# A minibinder for a CheX-like domain from Paenibacillus

A phenylalanine stands on one strand of the target, with leucine and isoleucine side chains close by. It belongs to a chemotaxis phosphatase CheX-like domain-containing protein from Paenibacillus, here paired with a 70-residue minibinder.

Target sequence: MNHEEQYFQAFMAKSAAYITGLGISGLRELEDDEEGLYLEDVTAFIQLSGVIQGGVILTVDHGLAGALAHKFMLEDITEEEAAQYGVEVVAEIANVISGNALTDRDEHDIFLGAPLVIVTKKAELRSKFSNFFVKRFQTNSGNFYCIYIPSQNKSELARILAI

Starting binder: RDYLVLEIDADDDGRIDLDEVFDSVKDDLEENSFSLSQLQFILYFFAFVFPSDPELIAEIFKELIEIINR

Modelled complex:
Amino acid sequence: MNHEEQYFQAFMAKSAAYITGLGISGLRELEDDEEGLYLEDVTAFIQLSGVIQGGVILTVDHGLAGALAHKFMLEDITEEEAAQYGVEVVAEIANVISGNALTDRDEHDIFLGAPLVIVTKKAELRSKFSNFFVKRFQTNSGNFYCIYIPSQNKSELARILAI
Amino acid sequence: RDYLVLEIDADDDGRIDLDEVFDSVKDDLEENSFSLSQLQFILYFFAFVFPSDPELIAEIFKELIEIINR
């Protein structure tokens, strides 16, 4: 199993464990029979660099984002606050999970960027990805996906960003 | 911790429209300061979503840099 596959296995295991550890019930893995790659309502994207490169993604539907906010906050919040806080909570959870997925491999060989959070209605990603990793999960509060897209062309991206 | 939030409305067919993403980033930039690293991170995401259109990504980056340097 290569470094990319090893990291993704850890990321999806830590995602499932963290989310259920917060008290979210009814977790099951879905077989991926979809023809496209979809973002849910709240998406956290974290850049990887070092011995592996690319973007790791946690994407969460609206219902689950609100449920996570209720569980993550140490104080009682309203349903309206949970919906609003869900964006920040998904970002924090993704940051924790991505870091926890490095723990067994911590020889300073993989580095994480800060999360980029995208709020949208469910949308299909339209890209010609030749290699990506995805696992879908269902819970009683809603769905989440774990996604990893390895970098395709690091030197071209560096040239574009330097403009 | 610092993170960026982009609010994007998919169109009627569920696609993310690059013009809407660009407008959202511009609005955030005019209201708030972005660091160069945050801007690079946004463009890295665009490169994942739209890897076959590097010239559009470069044009977006150039416009955002001009806004930061105002």

All structures and effects described are expectations from a structure prediction model, and real binding may differ. Each mutant is compared with the parent sequence, meaning the best design up to that point. Substitutions are always in the binder.

## The second helix and the N-terminal strand

Note on Asp9 to Asn with Ile42 to Trp: predicted affinity stays about as it is. Neither the starting binder nor this mutant settles into a reliable pose, so no contacts can be assigned to the loop amide or the helix tryptophan. The parent sequence stays.

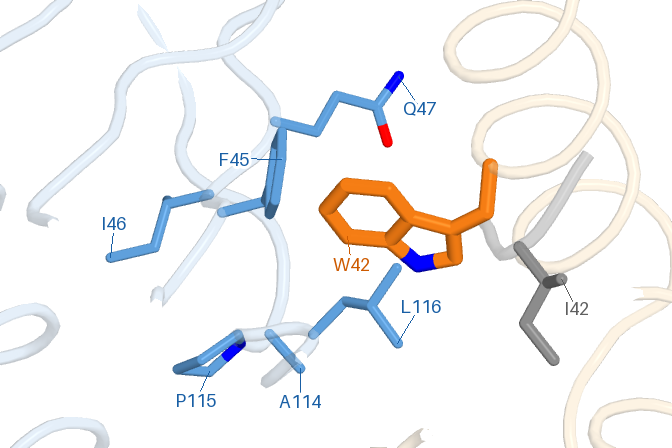
Ile42 to Trp near target Phe45, Gln47 and Leu116, with the old side chain gray, the new one orange and target residues blue. Throughout, dashed lines are the polar contacts of just the one model drawn; the discussion ignores those that don't recur across predictions.

The status of Leu4 to Glu with Val5 to Leu is diminished affinity in the prediction. The pair puts a charge in the N-terminal loop and removes a β-branched residue, a type that suits strands, from the first strand. With both poses uncertain, contacts cannot explain the decline.

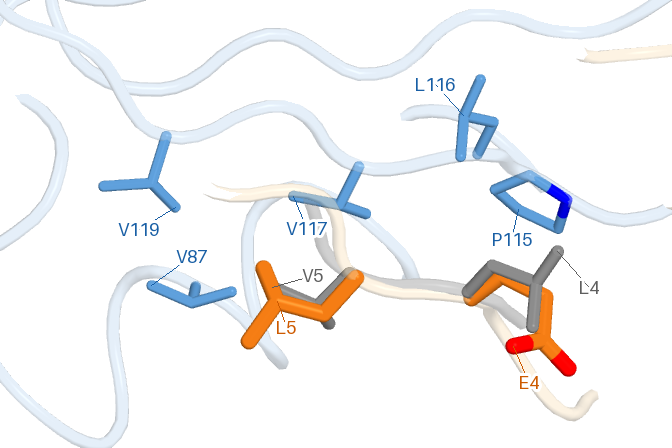
Leu4 to Glu and Val5 to Leu, with target Val87, Leu116 and Val117.

Against the parent sequence, Phe41 to Ile is predicted to bind better. The model now places the binder with confidence, and Ile41, in the second helix, rests against target Leu116. A compact aliphatic group may fit beside that leucine more easily than a ring does. Ile41 is carried forward.

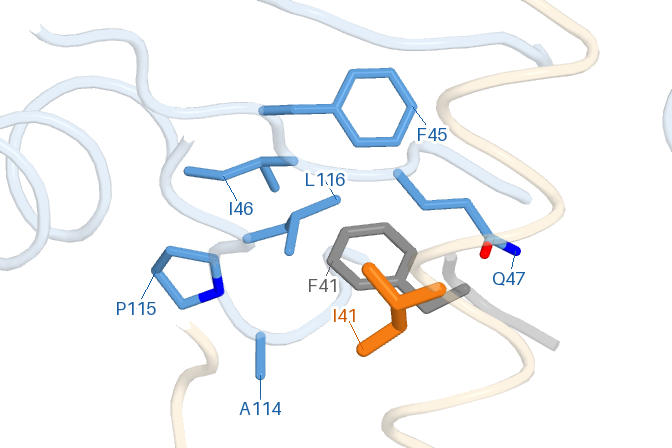
Phe41 to Ile, with target Phe45, Gln47 and Leu116.

## The binder's strands and the target's terminal helix

Ile8 to Gln weakens predicted affinity. In the first strand, Ile8 lies against target Ile118, pairs backbone to backbone with Val119 and makes a backbone hydrogen bond to Thr120. With glutamine, the pose becomes uncertain again. This strand pairing probably depends on a nonpolar side chain covering Ile118.

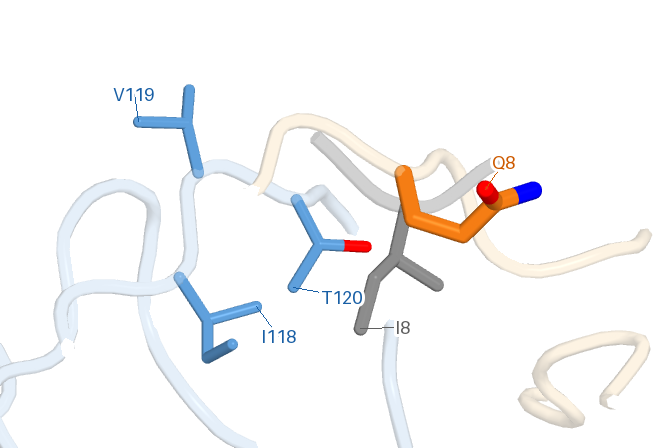
Ile8 to Gln, with target Ile118, Val119 and Thr120.

With Ile16 to Asp, computed affinity falls below that of the parent sequence. Ile16, in the second strand, touches target Ala123, whereas the mutant has no dependable placement. A carboxylate is costly to strip of water, and an alanine methyl offers it no compensation.

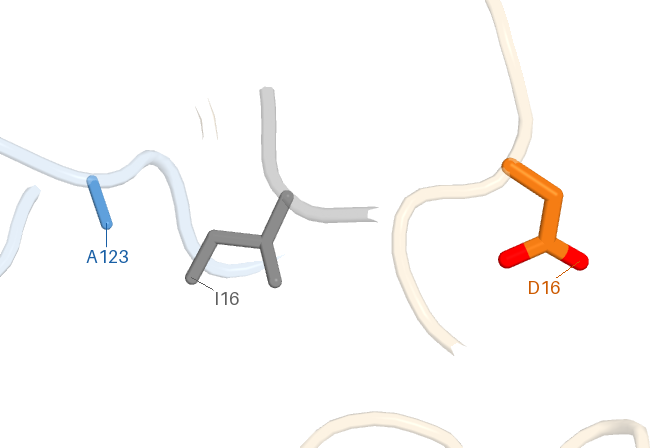
Ile16 to Asp, with the mutant laid onto the earlier design's pose beside target Ala123.

The pair Arg15 to Tyr and Leu43 to Lys far outperforms the parent sequence in the model. Arg15 has no consistent partner, but Tyr15 lies against target Glu124 and Arg126. Leu43 only grazes target Leu161, while Lys43 runs along Ile160, Leu161 and Ile163 and hydrogen-bonds to the backbone of the last two.

Binder Ile16 also gains backbone pairing with target Glu124 and contact with Thr120 and Leu125, although binder Leu6 leaves target Ile118. Either substitution could drive the gain, and both are carried forward.

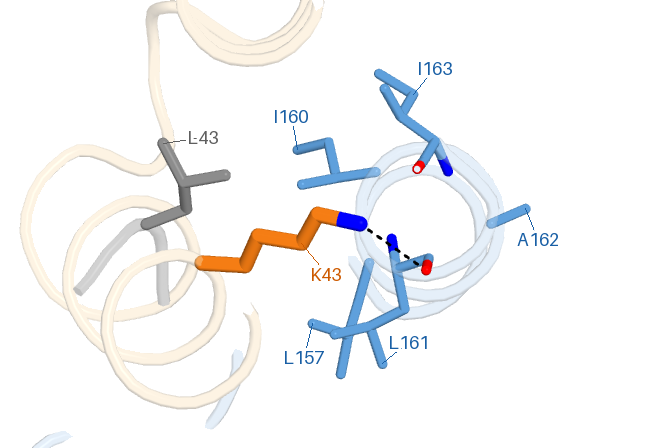
Leu43 to Lys, with target Ile160, Leu161 and Ile163.

Gly14 to Phe with Val49 to Tyr sharply weakens predicted affinity. Position 14 keeps its backbone bond to target Glu124. Val49, in the second helix, touches target Leu125, and tyrosine reaches further to target Phe45, Ile57, Phe129 and Ile149, while binder Pro51 loses Phe129. The added contacts bring no net benefit, perhaps because the ring crowds the site or the second strand needs glycine's flexibility.

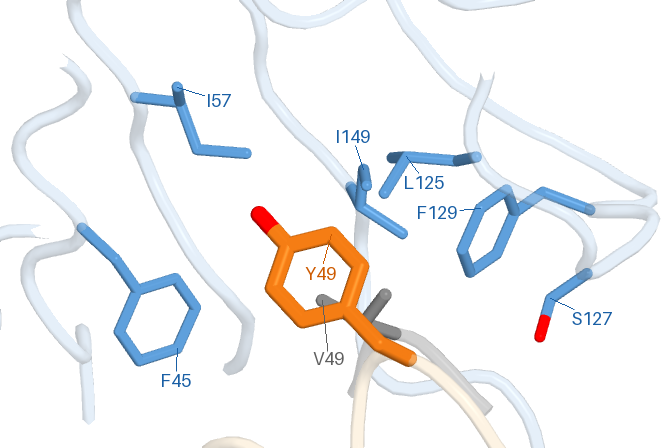
Val49 to Tyr, with target Phe45, Ile57, Leu125, Phe129 and Ile149.

For Glu7 to Arg with Ile57 to Ala, modelled affinity is greatly diminished. Arg7 meets target Val119 more fully than glutamate does, and binder Asp17 gains a salt bridge to target Arg126. In the third helix, however, Ala57 scarcely reaches target Ile160, which isoleucine covers. That lost packing is a plausible cause, though the charge reversal may contribute.

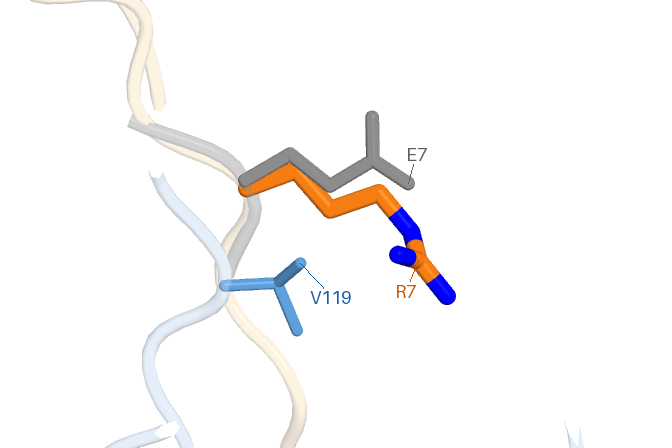
Glu7 to Arg, with target Val119.

## The second helix across the target's sheet

Phe48 to Asn roughly matches the parent sequence in predicted affinity. The binder's ring contacts target Phe45, Gly54, Ser151 and Leu157. Asparagine keeps the Phe45 contact and hydrogen-bonds to Gln47 and Ser151, so polar bonds seem to make up for lost packing at this partly polar spot. The parent sequence retains Phe48.

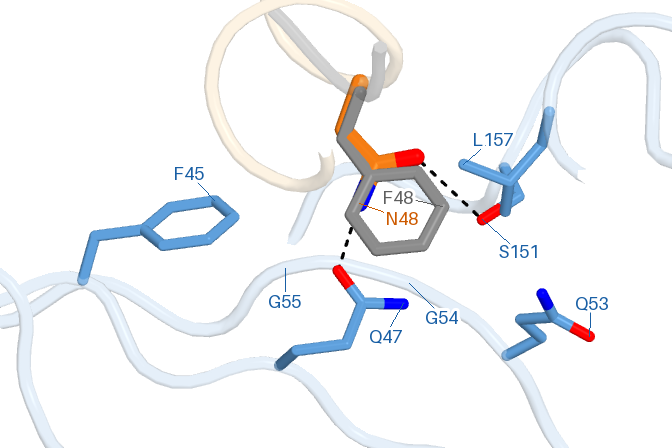
Phe48 to Asn, with target Phe45, Gln47, Gly54, Ser151 and Leu157.

Changing the binder's own Phe45 to Asn greatly weakens expected affinity. Its ring spans target Phe45, Leu116 and Ile118, while asparagine reaches only Leu116. Binder Ile41 also loses target Leu116, and binder Tyr44 loses target Phe45 and Leu157, despite some new contacts elsewhere. This patch is nonpolar, and a small amide apparently cannot anchor the helix on it.

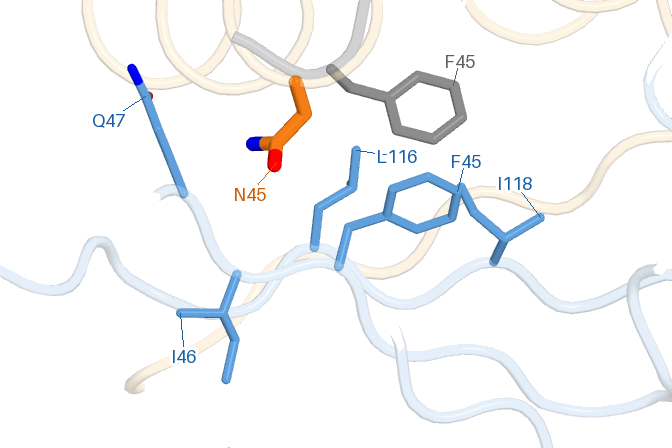
Binder Phe45 to Asn, with target Phe45, Leu116 and Ile118.

Lys43 to Gln with Phe50 to Met leaves predicted affinity far below the parent's. Glutamine only brushes target Leu161, giving up lysine's packing and hydrogen bonds at the end of the target chain. In the loop after the second helix, Phe50 rests on target Ser127, whereas methionine merely skims Arg126. Both positions lose contact, so the cost cannot be assigned to one.

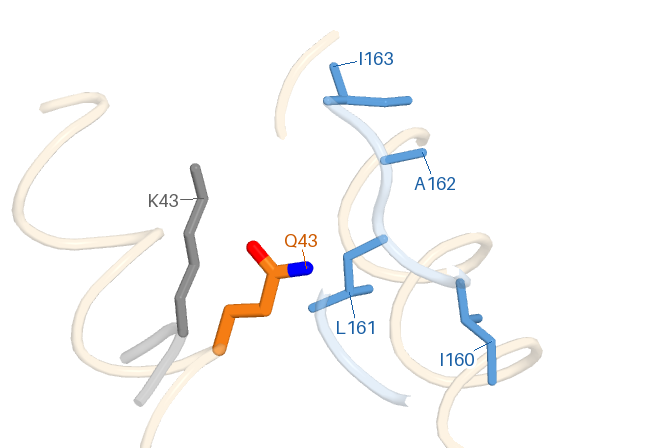
Lys43 to Gln, with target Ile160, Leu161 and Ile163.

Ala47 to Val underperforms the parent sequence by a wide margin in the model. Alanine lightly touches target Leu157 and Ile160, and valine presses against Ile160 and Leu161. Although the first strand gains contacts, binder Tyr15 loses target Glu124, and binder Ile16 loses Thr120 and its backbone bond to Glu124. Extra bulk under the helix probably shifts the binder and loosens its second strand.

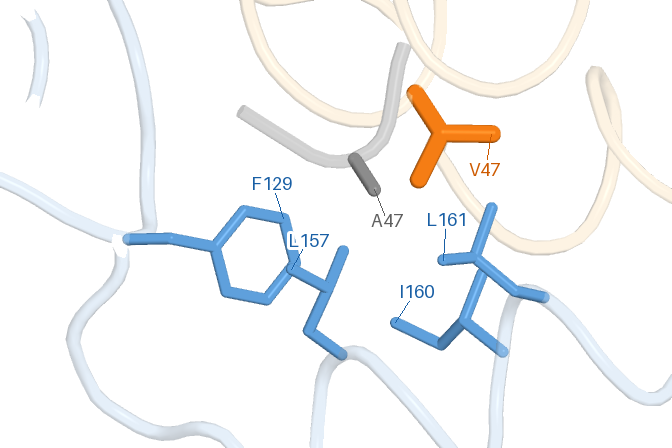
Ala47 to Val, with target Leu157, Ile160 and Leu161.

## The strand edges and the rim of the helical face

Leu4 to Phe with Ile16 to Trp is predicted to weaken binding considerably. Phe4 keeps target Leu116 and the backbone bond to Val117 but loses the one to Pro115. Trp16 adds contact with target Leu39 and Ile118, yet gives up backbone pairing with Arg126. The larger rings may pry at the strand pairings, costing more than their added surface returns.

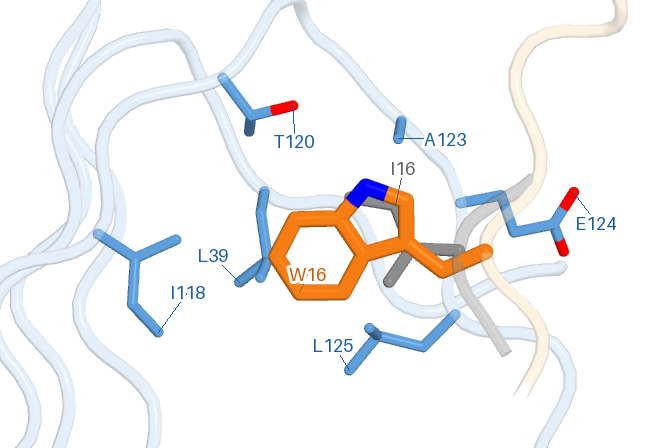
Ile16 to Trp, with target Leu39, Ile118, Thr120, Ala123 and Leu125.

With Phe48 to Lys and Phe61 to Leu, computed affinity is much diminished. Lys48 keeps target Phe45 and Gly54 and hydrogen-bonds to Ser151, but loses Leu157. Leu61, in the third helix, lacks even phenylalanine's faint contact with target Ile163, and binder Pro51 leaves Phe129 and Gln152. Since Asn48 is tolerated, losing that ring is an insufficient explanation. A partly buried charge or altered packing within the binder could be responsible.

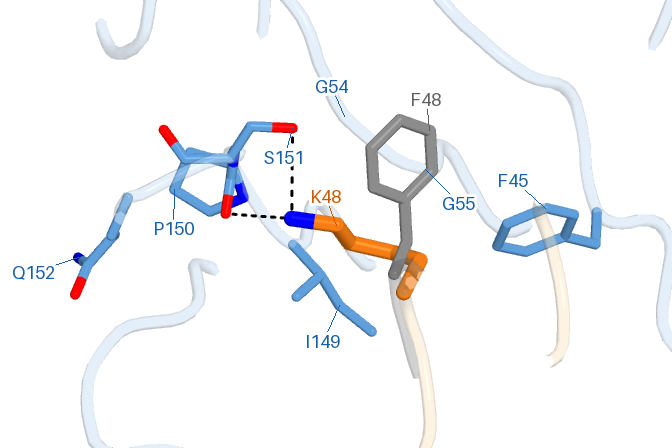
Lys in place of Phe48, with target Phe45, Gly54 and Ser151.

Lys43 to Phe ranks below the parent sequence in predicted affinity. The ring lies against target Leu157, Ile160 and Leu161, but loses Ile163 and both backbone hydrogen bonds, and nearby contacts rearrange. This single substitution suggests that lysine itself matters: its carbon chain covers nonpolar residues while its amine reaches backbone oxygens, which phenylalanine cannot hydrogen-bond to.

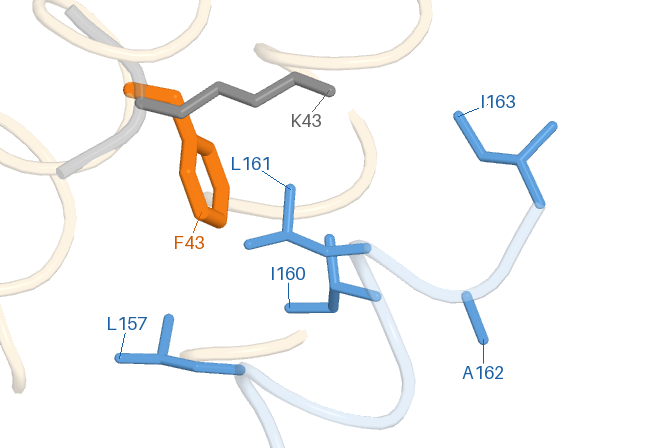
Lys43 to Phe, with target Leu157, Ile160, Leu161 and Ile163.

Tyr44 to Phe with Phe61 to Tyr strongly weakens modelled affinity. Tyr44, in the second helix, touches target Phe45, Gln47, Leu157 and Leu161, and phenylalanine keeps only Gln47 and Leu161. Tyr61 meets target Ile163 more fully than Phe61 does. The hydroxyl at 44 may help seat the ring, or one at 61 may disturb the binder's fold, and this mutant cannot separate the two.

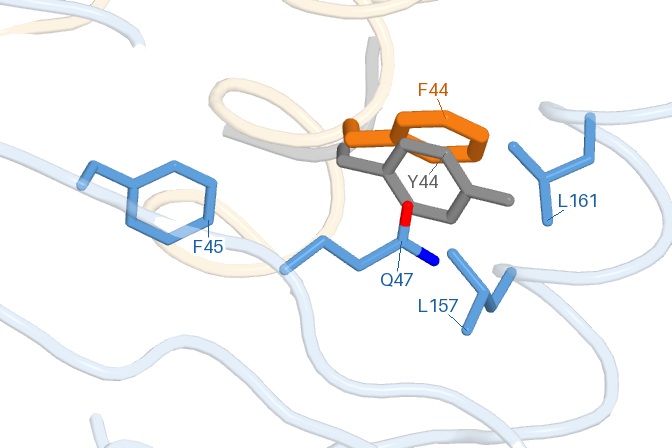
Tyr44 to Phe, with target Phe45, Gln47, Leu157 and Leu161.

For Tyr15 to Asn with Ile65 to Phe, expected affinity drops far below the parent's. Asn15 hydrogen-bonds to target Arg126 but no longer lies across it and Glu124, and binder Ile16 loses Thr120 and its backbone bond to Glu124. Phe65, in the third helix, makes firmer contact with target Ile163. Tyrosine may help hold the second strand in place, though Phe65 could share the blame.

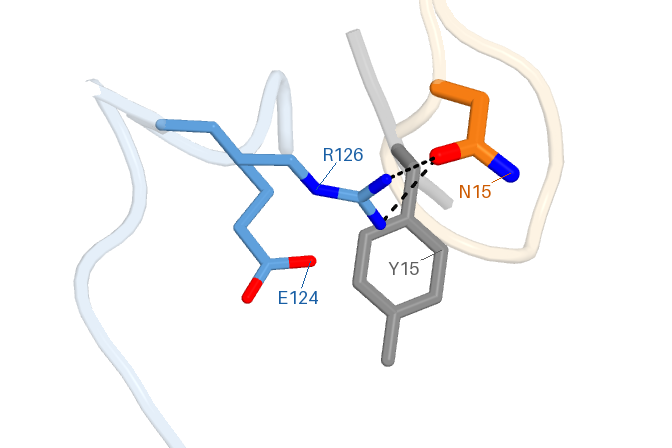
Tyr15 to Asn, with target Glu124 and Arg126.

Val5 to Ile with Ile8 to Val outperforms the parent sequence in the prediction. Ile5 keeps target Val87 and adds Val117, while Val8 preserves the Ile118 packing and the bonds to Val119 and Thr120. Binder Tyr3 trades target Val117 for packing and a hydrogen bond with Glu92, and binder Leu6 regains Ile118. Both new residues are β-branched and nonpolar, and together they seem to refine the first strand's fit. Both are kept.

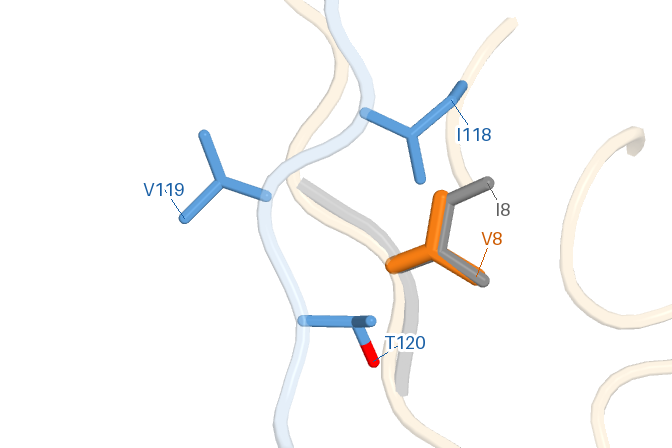
Ile8 to Val, with target Ile118, Val119 and Thr120.

## The whole interface

This last mutant is the best design overall. It carries Ile5, Val8, Tyr15, Ile41 and Lys43, has a confidently modelled interface and is predicted to bind far better than the starting binder.

Final binder: RDYLILEVDADDDGYIDLDEVFDSVKDDLEENSFSLSQLQIIKYFFAFVFPSDPELIAEIFKELIEIINR

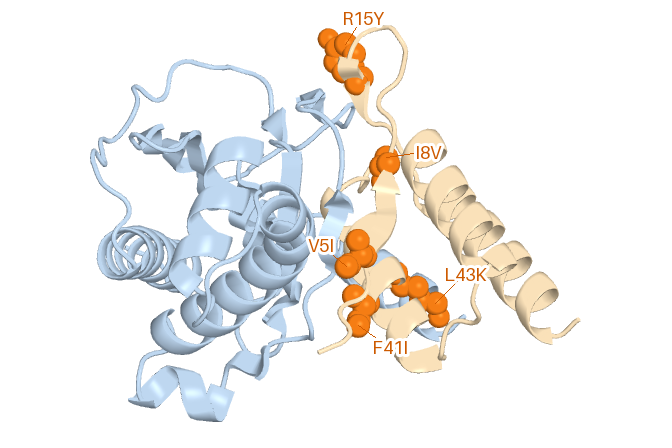
The final complex, with the target pale blue, the binder pale orange and side chains that differ from the start as orange spheres.

The predictions favor a binder that pairs with two target strands and lays a helix across the adjoining nonpolar surface. Binder residues 4, 6 and 8 bond to the backbone of target Val117 and Val119, with aliphatic side chains from 4 to 8 covering Val87 and Leu116 to Ile118. Binder Gly14 and Ile16 pair with target Glu124, and Ile16 also with Arg126. That arginine lies against binder Tyr15 and forms salt bridges with binder Asp11 and Asp17.

In the second helix, the model prefers isoleucine at 41 beside target Leu116, phenylalanine at 45 over target Phe45, Leu116 and Ile118, and little bulk at 47. Position 43 favors lysine, which combines packing at the target's C-terminal end with a backbone hydrogen bond. Position 48 accepts phenylalanine or asparagine. Tyr44, Val49 and Ile57 of the binder also seem worth keeping, although their replacements appear only in paired substitutions.

The predictions argue against glutamine at 8, aspartate at 16, asparagine at 45 and phenylalanine at 43. They also caution against adding bulk just to gain contacts: Val47, and the mutants carrying Trp16 or Tyr49, touch more of the target locally yet are expected to bind much more weakly.